User: The target is a Dam-replacing protein HTH domain-containing protein from Moraxellaceae, possibly just one domain of it: MAEQTDQQAEYLEMRGLDDQHYQGLILEYLRKFKQAKRADFEKLLIDKLPQILDEDQRRHRVRNLLQKMRRDGLVEAKGLTWYLKKS

The starting binder is a nanobody: QVQLQESGGGLVQPGGSLRLSCAASGRTFSDNIMSWFRQAPGKEREFVATAFRNVDVTFYADSVQGRFTVSRDNAKNTVYLQMNSLKPEDTAVYYCAIPIFSGGRITGAYWGQGTQVTVSS

In silico complex, binder last:
């Protein structure tokens, strides 16, 4: 009982790092290739996102990640193409 | 099995600096992130900083942005936390952690034992 409760608290503490994992892969890709389309990120993350997501859910997750990253100043878009945000 | 050991904590004056280290031993996960958390007395453990396997990719809590720098030496399986401009509010036990991913989700983490940082006059 106490052991199970500790595991749940630990899991909740770690849940916020899911986005960091996915965002890290996106940033790593952009550092290497300099630019990308959303479809490139969908392909990049196809085996990394939760396996229970269907294709539409994965596309929504990628869109949401990119919008959050843009709001946070990590990336920018010019038309349909994404880049690292310049200093 | 992964074991984590933090070091470098201590007592420091406000405005001072400390450098923490966390060495990982056992199986290593080249794709894993390594993170710092901290827990002040009477508070829940909170996120501080993350180093991604690519040493140029880092994340910080708003409360430490600009003051703390996380870095990573993958050859030594070691993560570092350089803490500058320390404030009494930074007083806490600092833990390193490596999350465990399964099926694209975090299912647990390896934690270190923690190292005490005290910022006081």

How does it sit?

Advisor: It lies along a helical stretch of the target, from E10 to R31. Its framework and CDR3 cover the target's E10, E13, M14 and L17, while CDR2 lies against Q20 through R31. Numbering runs sequentially along each chain rather than following an antibody scheme. Every structure and outcome here is a prediction, with no binding measurements behind it.

User: What happens when the binder takes S102G and A109I, both in CDR3?

Advisor: S102 has no steady contact, and A109's backbone hydrogen-bonds to the target's E10. The mutant ranks better and becomes the reference, so both mutations carry forward. G102 stays free, while I109 rests against the target's M14 and L17. Covering that hydrophobic patch probably helps, though neither mutation is isolated.

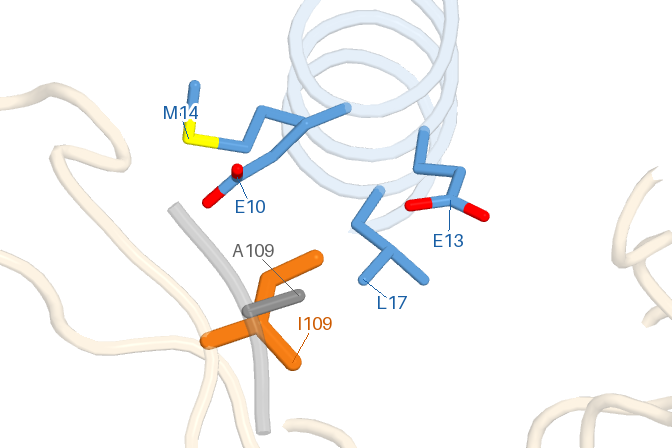
A109I beside target E10, E13, M14 and L17, with the old side chain gray, the new one orange and target residues blue. These views use one predicted model apiece and draw its polar contacts as dashes; a bond that most other predictions lack is treated as absent in the text.

User: What about T107S with I109F?

Advisor: T107 grazes the target's M14, and I109 covers M14 and L17. This pair ranks far worse. Both new residues keep those contacts, but the binder shifts and its R45 loses a salt bridge to target E13. The ring may be an awkward fit.

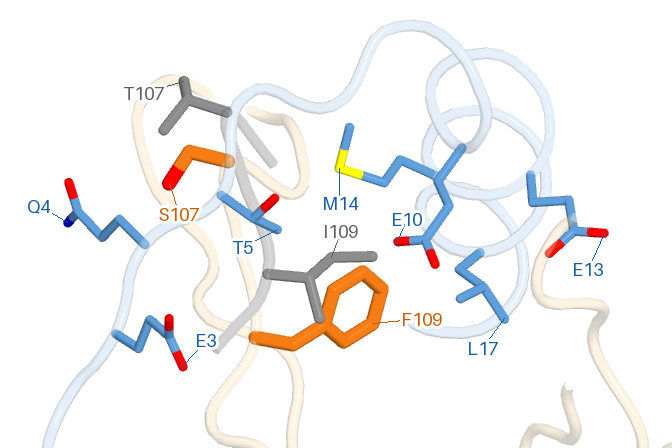
I109F and T107S with target E10, E13, M14 and L17.

User: And T107S with I109L?

Advisor: Replacing the same contacts with target M14 and L17, it ranks worse. L109 touches the target's E10 and M14 but leaves L17. Isoleucine's shape may suit the patch better, although T107S could contribute to both setbacks.

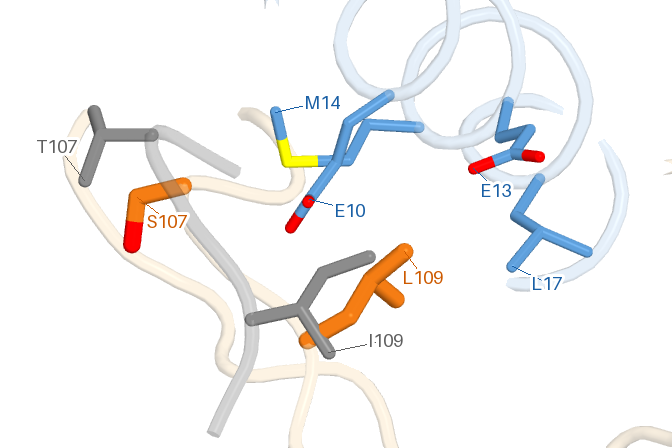
I109L and T107S with target E10, E13, M14 and L17.

User: What does M34S do in CDR1?

Advisor: M34 has no steady hold on the target. The mutant ranks worse, though serine makes no contact either. This position usually points into a nanobody's core, so shrinking it may unsettle the loops.

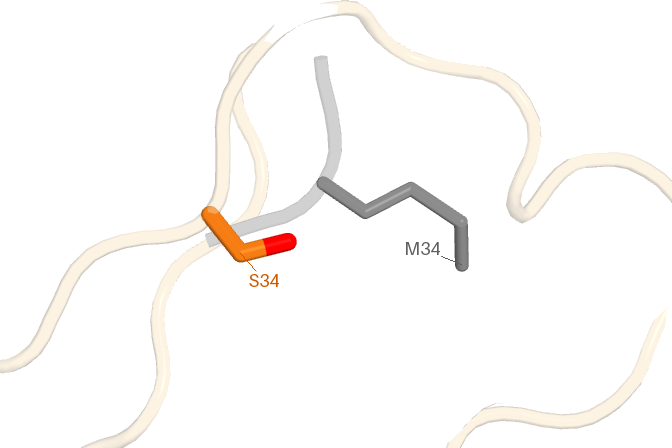
M34S, with no target residue close enough to draw.

User: How does F59I fare in CDR2?

Advisor: F59 spreads across the target's Q20, Q23, G24 and L27. With isoleucine the ranking is about the same, and the reference stays. I59 meets target Q20 and L74, suggesting that another hydrophobic side chain can serve here.

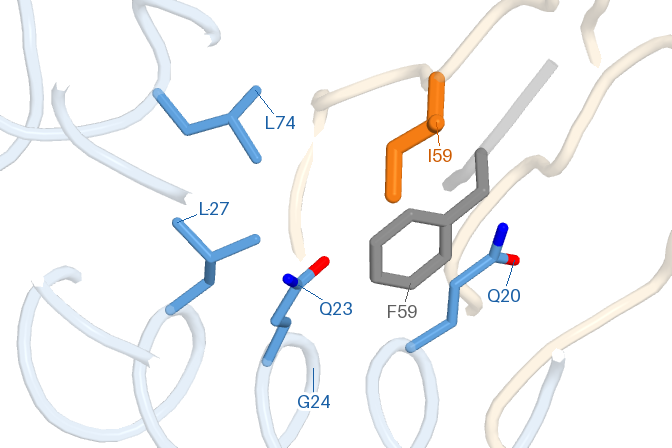
F59I with target Q20, Q23, G24, L27 and L74.

User: What about P99A in CDR3?

Advisor: P99 only brushes the target's L17. Alanine ranks worse while brushing the same residue. The direct contacts don't explain this, but proline's rigidity may help shape the loop.

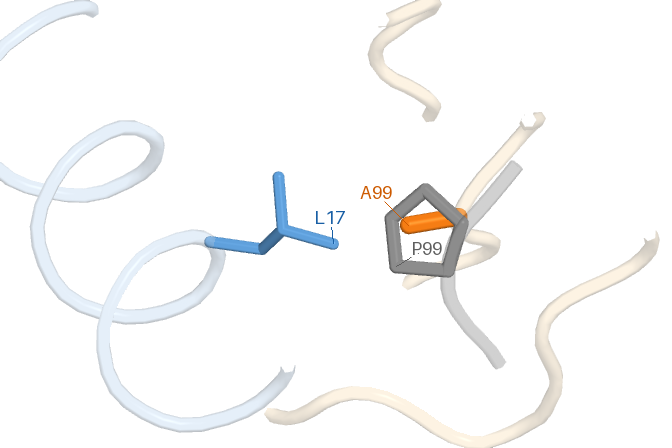
P99A near target L17.

User: Suppose G103P and I106M come together?

Advisor: G103 skims the target's P50, while I106 nestles against M14, L17 and D18 and makes a backbone hydrogen bond to D18. Together they rank worse. P103 has no steady contact, and M106 keeps the packing without the hydrogen bond. Either mutation might distort CDR3.

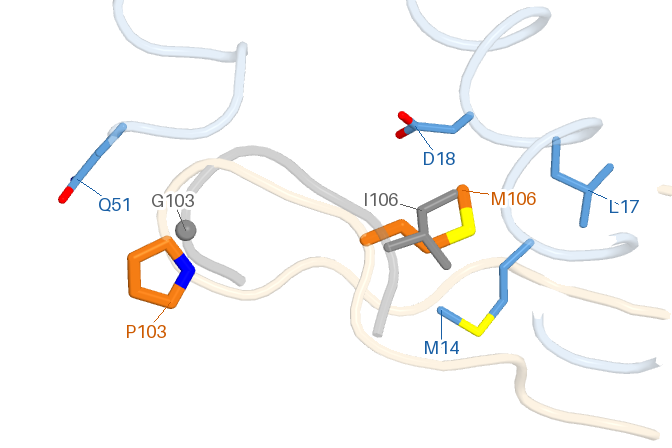
I106M and G103P with target M14, L17, D18 and Q51.

User: What does F59T do?

Advisor: It removes the ring lying over target Q20, Q23, G24 and L27, and ranks far worse. T59 hydrogen-bonds to the target's Q20 and touches L74. Since isoleucine is tolerated, threonine is probably too small and polar.

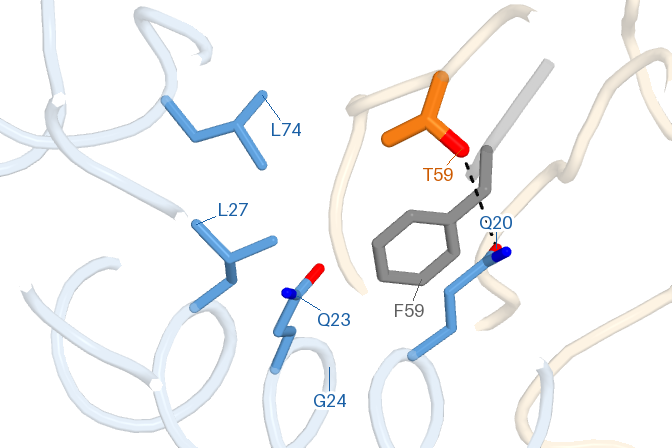
F59T with target Q20, Q23, G24, L27 and L74.

User: And F59T combined with R105T?

Advisor: Besides that ring, this replaces a CDR3 arginine in faint contact with target D18 and Y22. Again the result ranks far worse. T59 bonds to the target's Q20, and T105 just reaches P50. F59T alone seems enough to account for the drop.

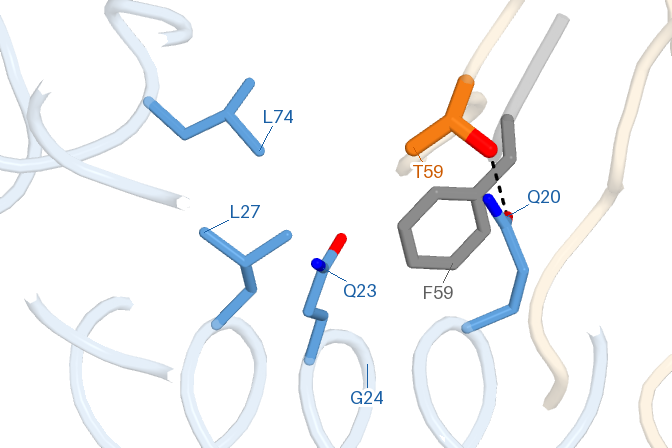
F59T with target Q20, Q23, G24, L27 and L74.

User: How about D56W with F59S?

Advisor: D56, in CDR2, leans on the target's R31 and bonds to it through its backbone, while F59 covers Q20, Q23, G24 and L27. The combination ranks far worse. The binder moves, W56 meets target S87, and S59 makes only glancing contacts. Losing hydrophobic bulk at 59 is a likely cause, though tryptophan may add to it.

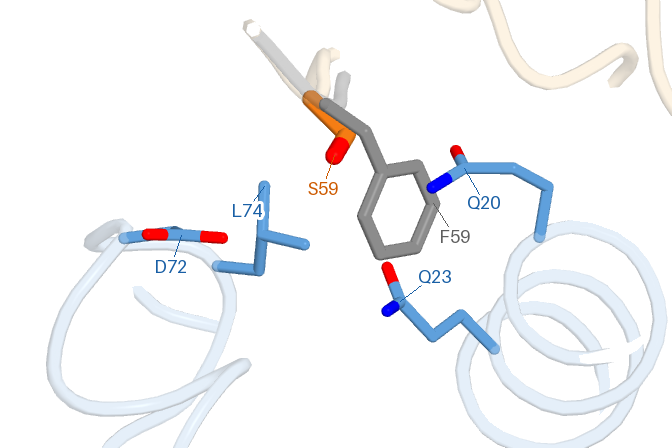
F59S with target Q20, Q23, D72 and L74, the old binder laid onto the new pose.

User: What happens with F52S, also in CDR2?

Advisor: F52 lies against the target's G24, L25 and E28. Serine ranks far worse. It scarcely reaches target Q20 and G24, and the binder changes position. Glycine leaves an open spot on a helix, which a ring can probably fill and serine cannot.

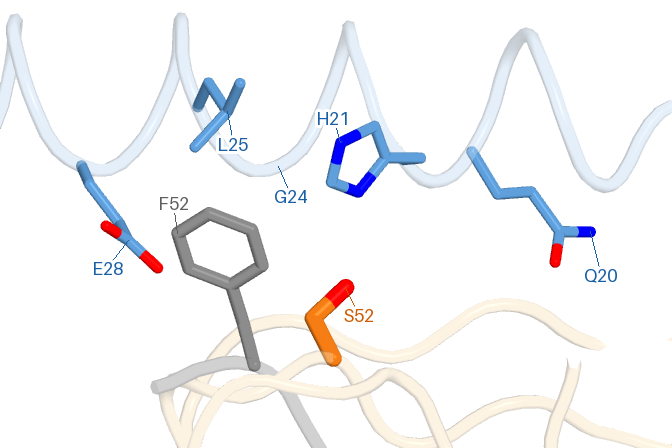
F52S with target Q20, H21, G24, L25 and E28.

User: What about R53L with F59W?

Advisor: R53, in CDR2, forms a salt bridge with the target's E28, and F59 spans Q20, Q23, G24 and L27. This mutant ranks far worse. L53 has no steady contact, and W59 keeps only target Q20 and Q23. Tryptophan may be too bulky. The lost bridge could matter too, but F59I also loses it without a clear cost.

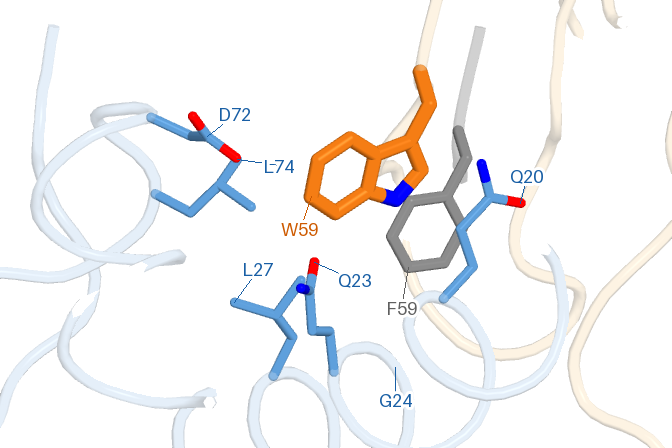
F59W with target Q20, Q23, G24, L27, D72 and L74.

User: And I100Q with I109F in CDR3?

Advisor: I100 has no steady contact, whereas I109 sits on target M14 and L17. The pair ranks worse. Q100 remains free, and F109 extends over target E10 and E13 as well. Wider contact brings no gain, perhaps because the ring displaces neighbors, though I100Q may share the blame.

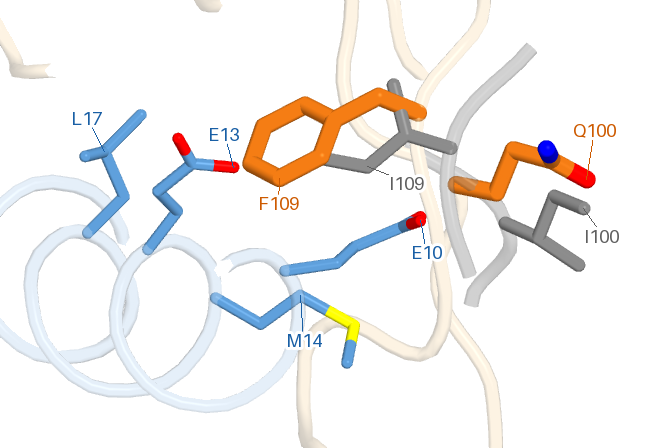
I109F and I100Q with target E10, E13, M14 and L17.

User: What does S35L do in CDR1?

Advisor: S35 lightly touches the target's L17 and Q20. Leucine ranks far worse. It only grazes L17, while the binder shifts and its R45 loses the bridge to target E13. There is probably little room here.

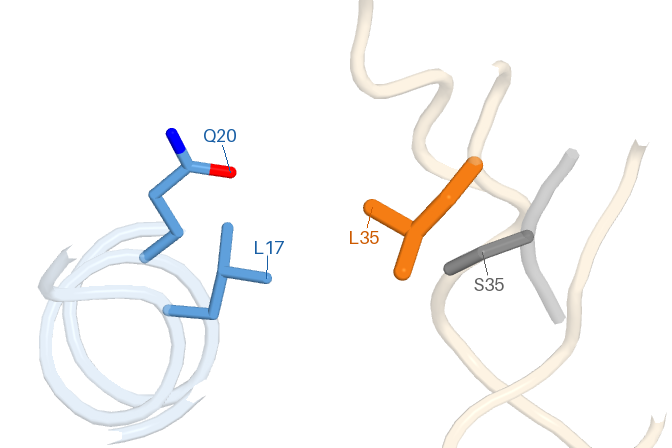
S35L near target L17 and Q20.

User: How does G103N fare?

Advisor: G103 has only a slight contact with the target's P50. The ranking is essentially unchanged, so glycine stays. N103 skims target P50 and Q51, and this peripheral position apparently accommodates it.

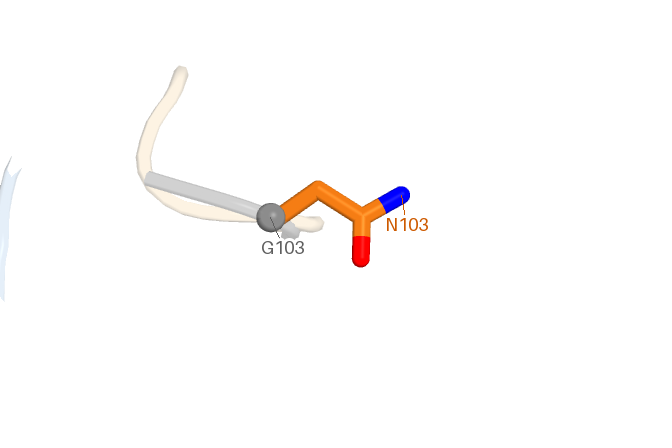
G103N, with no target residue close enough to draw.

User: What about D56G with F101N?

Advisor: D56 contacts the target's R31, and F101 in CDR3 rests on H21. The mutant ranks level with the reference, which is kept. G56 hardly reaches R31 and N101 has no steady contact, so both original side chains seem dispensable, at least when changed together.

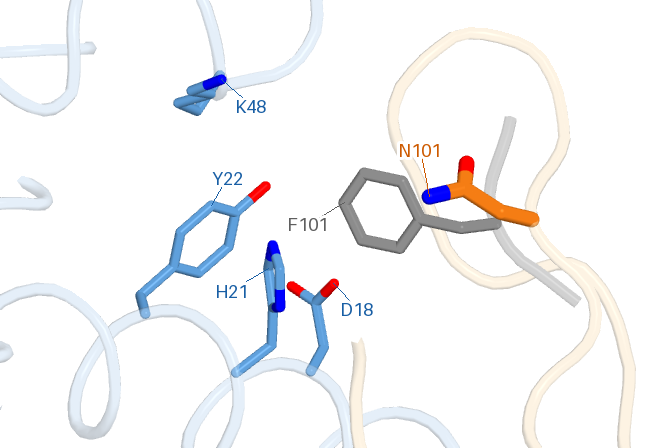
F101N with target D18, H21, Y22 and K48.

User: And N54H in CDR2?

Advisor: N54 sits against the target's E28. Histidine ranks worse. It keeps that contact and adds a backbone hydrogen bond to target R31, but binder F52 and R53 lose E28. The larger side chain may rearrange the loop unfavorably.

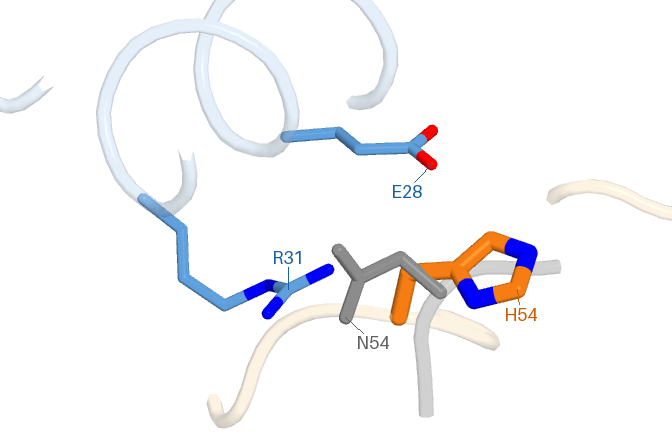
N54H with target E28 and R31.

User: What happens with I33E in CDR1?

Advisor: I33 rests on the target's L17. Glutamate ranks better, and this mutant becomes the reference. E33 lies against target H21 and hydrogen-bonds to it, while binder P99 settles onto L17. The carboxylate likely gives histidine a good polar partner while L17 stays covered.

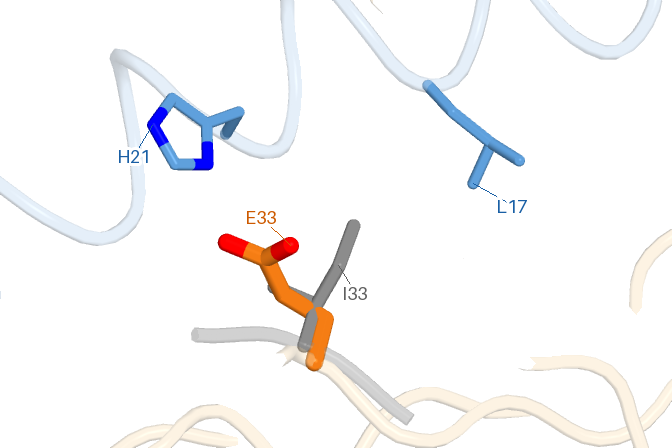
I33E with target L17 and H21.

User: How about G103I with I106H?

Advisor: G103 brushes the target's P50. I106 fits against M14, L17 and D18, with backbone hydrogen bonds to R15 and D18. These mutations rank worse than the new reference. Neither new residue holds a steady contact. Losing the hydrophobic anchor at 106 is a plausible reason, although G103I could also disturb the loop.

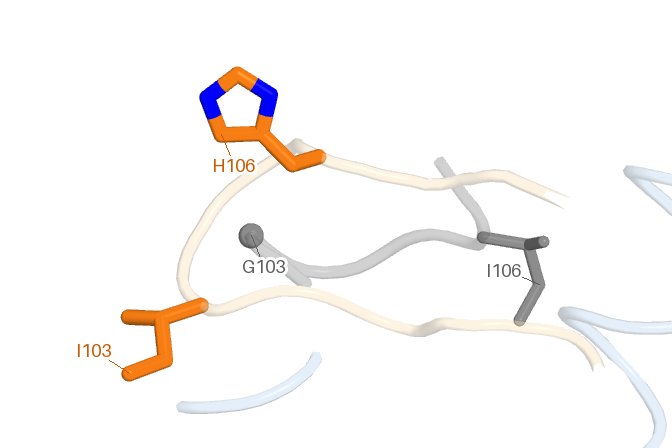
I106H and G103I, the old binder laid onto the new pose, with no target residue close enough to draw.

User: Which design comes out best overall?

Advisor: The one carrying I33E, S102G and A109I ranks far better than the start, and its predicted interface is confident. Its sequence is: QVQLQESGGGLVQPGGSLRLSCAASGRTFSDNEMSWFRQAPGKEREFVATAFRNVDVTFYADSVQGRFTVSRDNAKNTVYLQMNSLKPEDTAVYYCAIPIFGGGRITGIYWGQGTQVTVSS

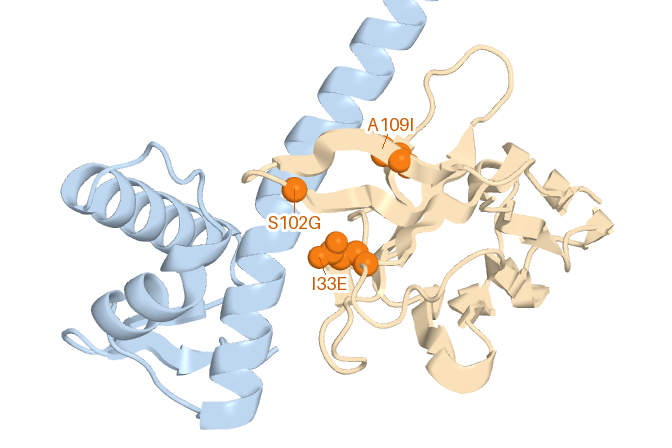
The whole final complex, with the target pale blue, the binder pale orange and the side chains that differ from the start as orange spheres.

User: So what does this target want from a binder?

Advisor: The predictions favor hydrophobic cover on two parts of its helical face. Around the target's M14 and L17, they favor isoleucines at binder positions 106 and 109, though these positions only ever change alongside others. Around the target's G24, they favor phenylalanine at 52 and phenylalanine or isoleucine at 59. Between these patches, glutamate at 33 suits the target's H21. Binder R45 and R53 pair with target E13 and E28 on the flanks, but their individual worth is untested.

They also favor keeping the binder's M34, P99 and N54, and a small residue at 35. Binder positions 56 and 101 look more forgiving, and 103 accepts asparagine. The main things to avoid are small polar side chains at 52 or 59 and added bulk at 35, with a ring at 109 also suspect.